# Side-chain replacements in a minibinder against a Planctomycetota RraB domain protein

The surface covered by the binder was largely acidic, made up of strands, loops and short helical stretches, with scattered hydrophobic side chains. It belonged to a regulator of ribonuclease activity B (RraB) domain-containing protein from Planctomycetota. The 78-residue binder met it with an N-terminal strand, a long loop and two helices.

Target sequence: MQFPSDENGDVLRSMFESGMDLTAAYDIDFEHIFPDLQSAERMCERTAPLGHHPELRELNEPDYTRQGFYYEVRVCVRIVPTHADITRLEQELGHLAESCGGQADGWGVLQD

Starting binder sequence: SPPFPFIWSKKRLEGISPITAAERALPRIAKAIRRRKEEVGGSDPDALRYLEEQERQTKEEERRLWEAIRREEEAERQ

All structures and binding effects described here were model predictions, and experiments might show otherwise.

## 1. I69W+E76Q

In the binder's second helix, I69 rested on target P62 and E76 formed a salt bridge with target R66. What this variant did to predicted binding, relative to the starting design, was reduce it sharply. Neither new residue kept a steady contact, and binder W66 and E73 also lost their packing on target N60, E61 and P62. The bulky indole, the missing charge or both may have dislodged the helix. The starting design remained the running best.

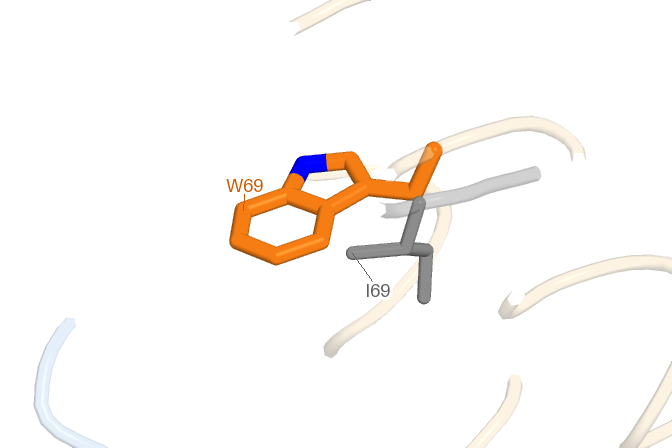
I69W, with the old binder laid onto the new pose and no target residue near enough to draw; close-ups show old side chains in gray, new ones in orange and target residues in blue. Only one of the repeated predictions is pictured each time, with dashes for its possible hydrogen bonds; the text follows the consensus of the predictions, so the two can differ.

## 2. I7Y+R28W

Binder I7, in the strand, grazed target V109, while R28, in the first helix, lay against target D29 and the like-charged R74. The computed outcome was a loss of binding, and the pair was dropped. Y7 packed on target G108 and V109, and W28 lay across E55, R57, E72 and R74, hydrogen-bonding to E72. However, binder R24 and W66 lost their packing on target E61, so fitting the larger rings may have shifted the helices.

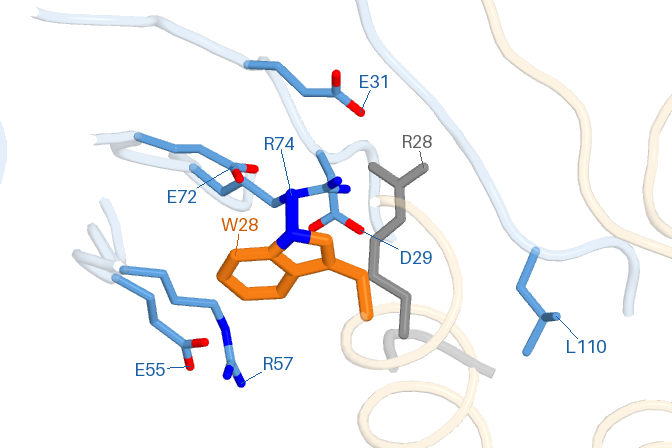
R28W among target D29, E31, E55, R57, E72, R74 and L110.

## 3. E23Y

Binder E23, in the first helix, pressed against target E61, bringing like charges together. Relative to the running best, the replacement made the predicted interaction stronger. Y23 still packed on E61, so the gain probably came from removing repulsion while keeping the contact. This variant became the running best.

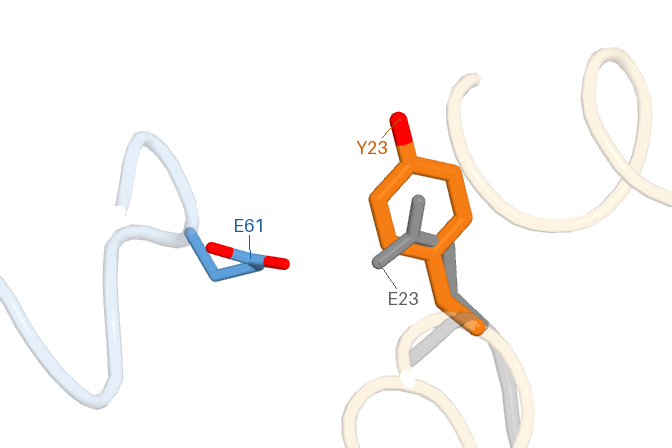
E23Y beside target E61.

## 4. I7W

In the running best, binder I7 touched target M15 and paired its backbone with V109. With tryptophan introduced, the predicted verdict was no real change, and I7 stayed. W7 packed on target D29, G108, V109 and L110, while binder W8 took over M15 and the backbone bond to target Q111 passed from binder P5 to F6. The strand appeared to have slipped, trading one set of contacts for another.

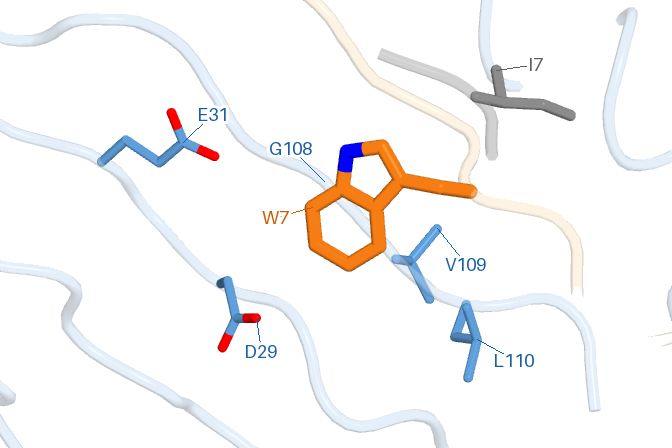
I7W near target D29, E31 and G108 to L110, with the old binder laid onto the new pose.

## 5. I7L+L13W

A second replacement of I7 was combined with one at binder L13, a loop residue nestled among target I33, Y64, Q67 and F69, with its backbone bonded to D105. Modelled binding deteriorated greatly, and neither was kept. L7 only brushed target G108 and V109, and W13 had no steady contact. Tryptophan was plausibly too large for the pocket, though leucine also favors strands less than isoleucine does.

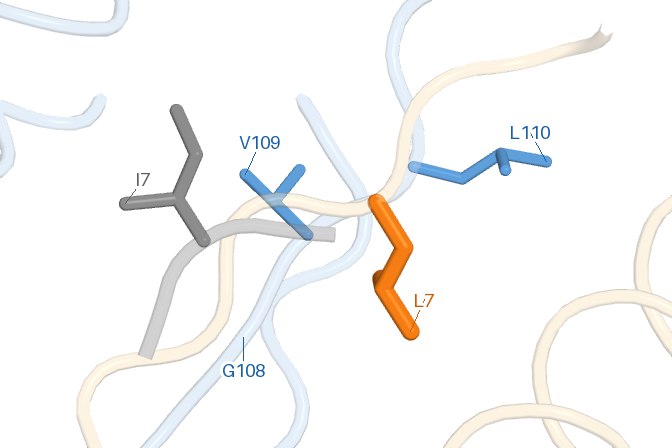
I7L near target G108, V109 and L110, with the old binder laid onto the new pose.

## 6. L13M+T20V

Alongside the pocket residue L13, this variant changed binder T20, which packed on target E61, D63 and Y64 from the first helix and hydrogen-bonded to D63. The pair was expected to leave the binder holding the target far less tightly, and was discarded. M13 kept the leucine's contacts and V20 kept the threonine's packing, but valine has no hydroxyl to offer D63. That lost bond was the visible suspect, although a cost from the more flexible methionine could not be excluded.

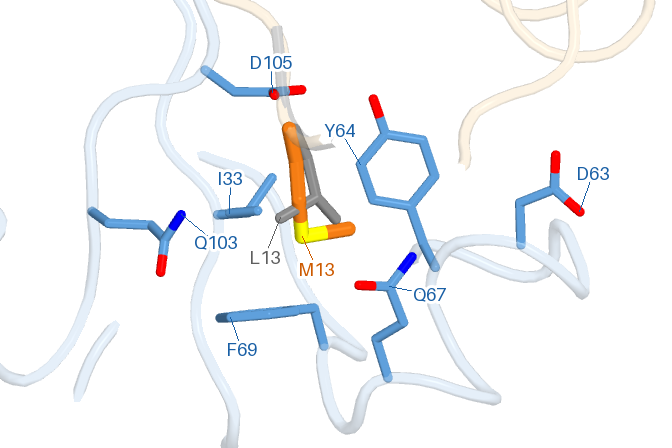
L13M among target I33, D63, Y64, Q67, F69, Q103 and D105.

## 7. A32W

Binder A32, in the first helix, lay just within reach of target L110. The replacement did essentially nothing to predicted binding. W32 packed on L110 and binder F6 gained contact with target D29, but the indole may have stayed too exposed to add much. Alanine was retained.

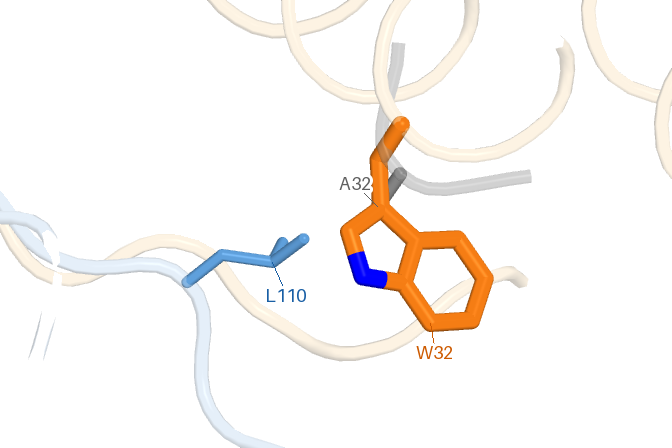
A32W beside target L110.

## 8. L13A+K31R

Binder L13 occupied its pocket, and K31, in the first helix, formed a salt bridge with target E55. The outcome of replacing both was a predicted loss of binding, so the running best stood. A13 preserved the backbone bond to target D105 but none of the side-chain packing. R31 bridged to target D29 as well as E55, while approaching the positive R74. The vacated pocket probably outweighed the added ion pairing.

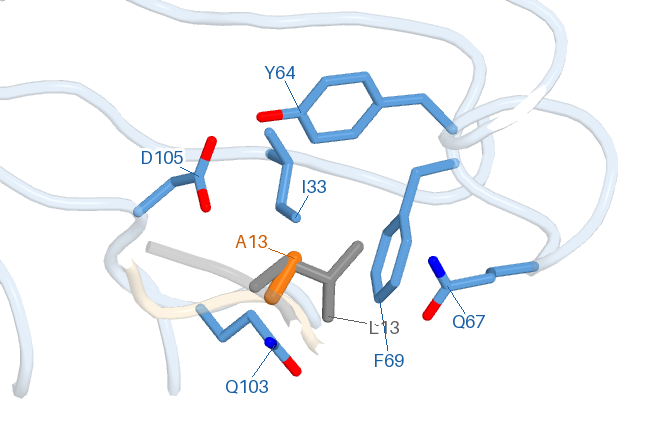
L13A with target I33, Y64, Q67, F69, Q103 and D105.

## 9. F4E+L13E

Binder F4, just before the strand, packed on target D112, and L13 sat in the pocket next to target D105. Relative to the running best, the glutamates made the modelled interaction much weaker, and were rejected. E4 scarcely reached target Q111, and E13 held no steady contact. Both presumably met repulsion from the acidic surface, and a carboxylate would also be costly to bury among I33 and F69.

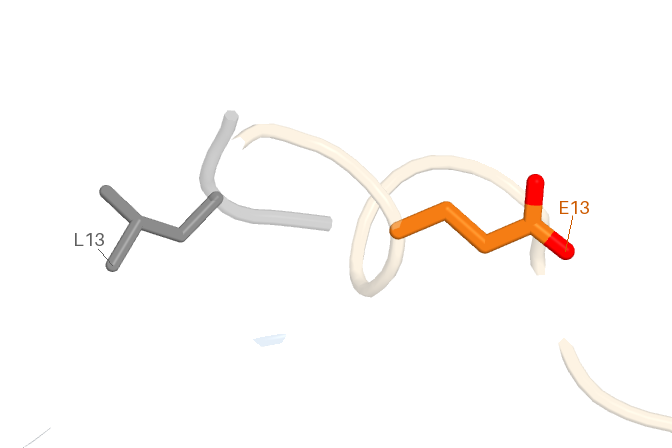
L13E, with the old binder laid onto the new pose and no target residue near enough to draw.

## 10. F4I+E76R

These replacements lay at opposite ends of the binder, where F4 touched target D112 and E76 paired with target R66. With both introduced, the predicted verdict was improvement, giving a new running best. I4 packed on target L110 and Q111 as well as D112. R76 lay against R66 despite their like charges, and binder E73 took over the salt bridge. Better packing by isoleucine or a more positive binder could each have helped, but neither replacement was tested alone.

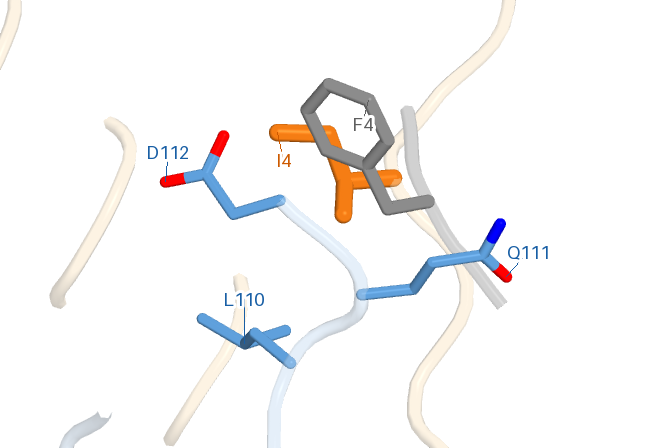
F4I beside target L110, Q111 and D112.

## 11. K11P+E73K

Binder K11, in the loop, packed on target D105, while E73, in the second helix, touched P62 and formed the bridge to R66. Computed binding deteriorated, and the pair was set aside. P11 made only glancing contact with target Y64 and D105, and K73 kept P62 but lost the bridge. Binder I7 and W8 also lost packing. Proline may have strained the loop, and the charge reversal probably suited R66 poorly.

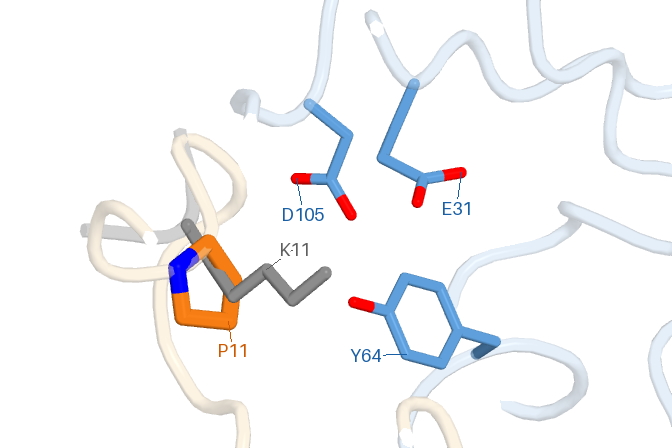
K11P near target E31, Y64 and D105.

## 12. P5L+R24L

Binder P5, in the strand, packed on target Q111 and bonded to its backbone. R24, in the first helix, formed salt bridges with target E31, E72 and D105 and contacted E61 and Y64, but lay close to R57 and R74. The leucines were expected to leave the binder holding about as tightly, and were not adopted. L5 kept the backbone bond, and L24 kept only the packing on E61 and Y64. The arginine's salt bridges may have been offset by nearby positive charges and the cost of shedding water, unless L5 masked a loss.

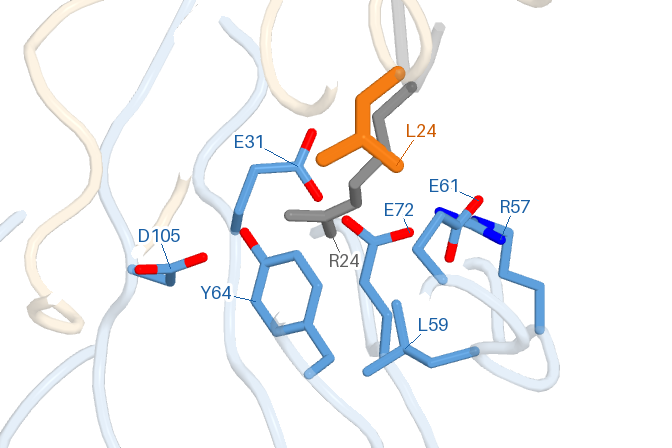
R24L among target E31, R57, L59, E61, Y64, E72 and D105.

## 13. E14P

Binder E14, in the loop, hydrogen-bonded to target Q67 through its backbone. Proline did essentially nothing to predicted binding, so E14 stayed. P14 made the same bond, suggesting that the target recognized the main chain here and that the loop could accommodate the ring.

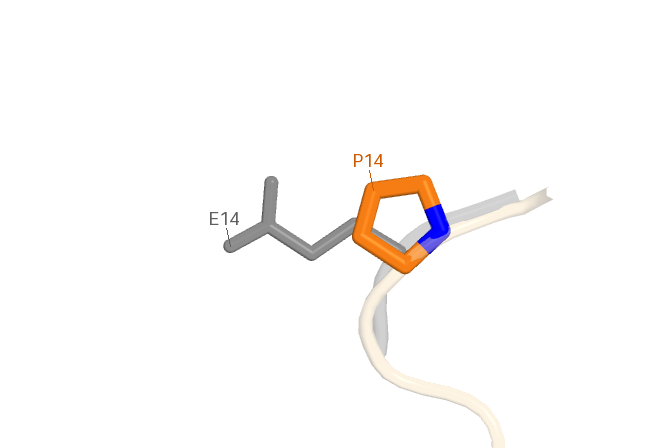
E14P, with no target residue near enough to draw.

## 14. P5T+F6Y

In the binder's strand, P5 paired with target Q111 and F6 lay on G108, V109 and L110. The computed outcome was a gain in binding, and this variant became the running best. T5 kept the backbone pairing and added a hydrogen bond to Q111, while Y6 kept the packing and added one to target D29. Each hydroxyl apparently found a polar partner, and threonine also suits a strand, though the contributions could not be separated.

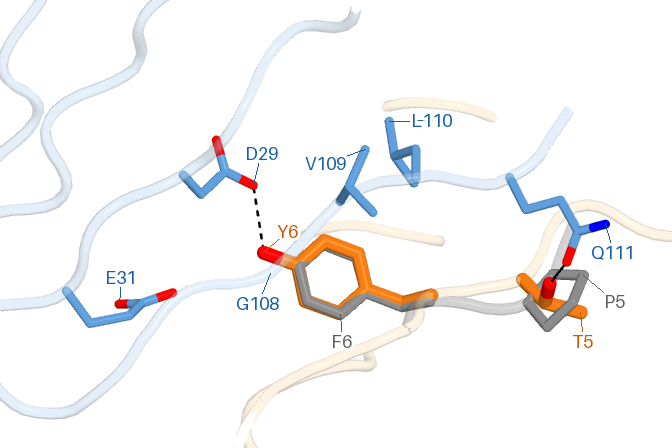
P5T and F6Y with target D29, E31 and G108 to Q111.

## 15. T5Y+R76W

Binder T5 hydrogen-bonded to target Q111, and R76 lay against target R66. Relative to the running best, the aromatic pair made the predicted interaction weaker, and was not kept. Y5 retained the backbone pairing but exchanged the side-chain bond for packing, and binder I7 lost touch with Q111. W76 still packed on R66. Losing the threonine's bond or the arginine's charge could have outweighed any relief of repulsion at R66.

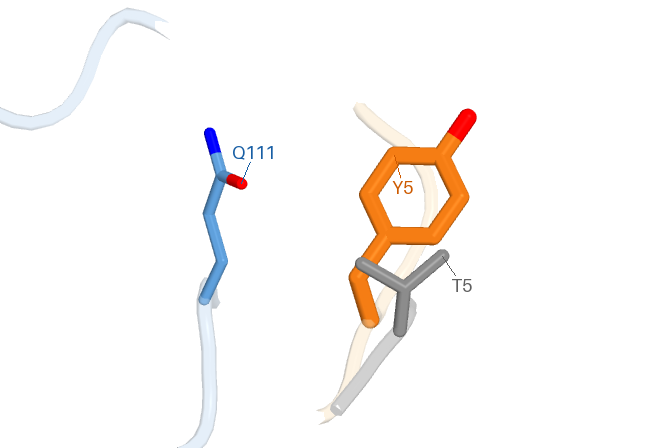
T5Y beside target Q111.

## 16. E14R+I16M

In the binder's loop, E14 bonded through its backbone to target Q67, and I16 packed on D63 and Y64. With both replaced, the predicted verdict was impairment, and the running best stood. R14 and M16 reproduced the old contacts, which therefore did not explain the loss. Nearby, binder K11 left target D105 and took the salt bridge with E90 from R12, hinting at a rearranged loop.

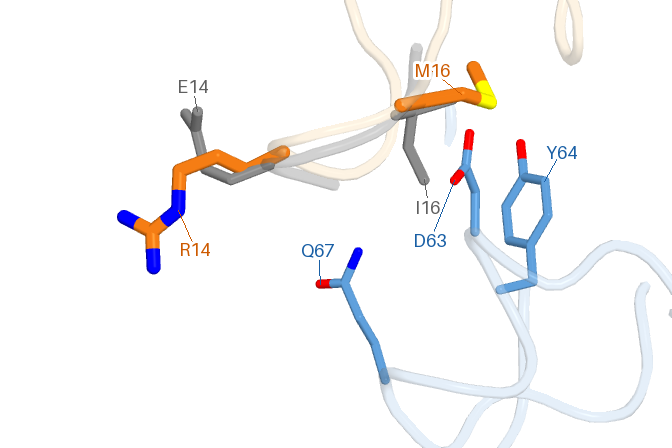
E14R and I16M near target D63, Y64 and Q67.

## What the predictions favored

The best design was variant 14, carrying F4I+P5T+F6Y+E23Y+E76R. It was predicted to bind far better than the starting design, with a confidently modelled interface.

Final binder sequence: SPPITYIWSKKRLEGISPITAAYRALPRIAKAIRRRKEEVGGSDPDALRYLEEQERQTKEEERRLWEAIRREEEARRQ

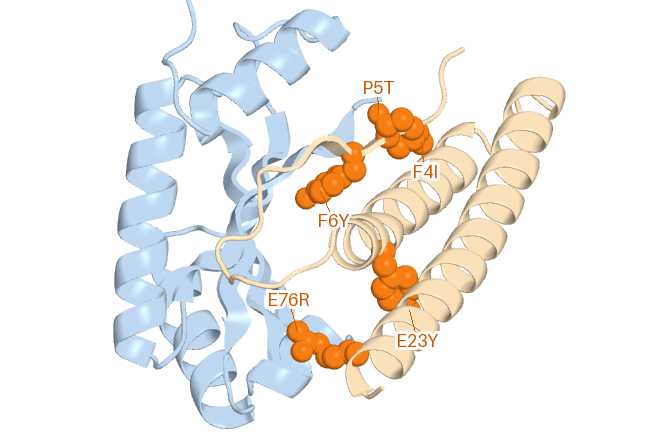
The final complex, with the target pale blue, the binder pale orange and side chains differing from the start as orange spheres.

The predictions favored a binder strand paired with target W107 to Q111, with isoleucine at binder positions 4 and 7, threonine at 5 to bond to Q111, and tyrosine at 6 to cover G108 to L110 and reach D29. In the loop they favored leucine at 13 for the pocket of target I33, Y64, Q67 and F69. Every variant that changed it fared worse, though each carried a second replacement.

In the helices they favored a hydroxyl at binder position 20 for target D63 and uncharged tyrosine at 23 against E61, the only gain traced to a single replacement. Isoleucine at 69 on target P62, with an acidic partner for R66 at 73 or 76, also appeared preferable.

The features to avoid were acidic side chains facing the target's carboxylates and, less certainly, tryptophan at binder positions 13, 28 or 69. Extra bulk at 7 or 32 brought no predicted benefit, proline was tolerated at 14, and even the salt bridges of R24 appeared dispensable.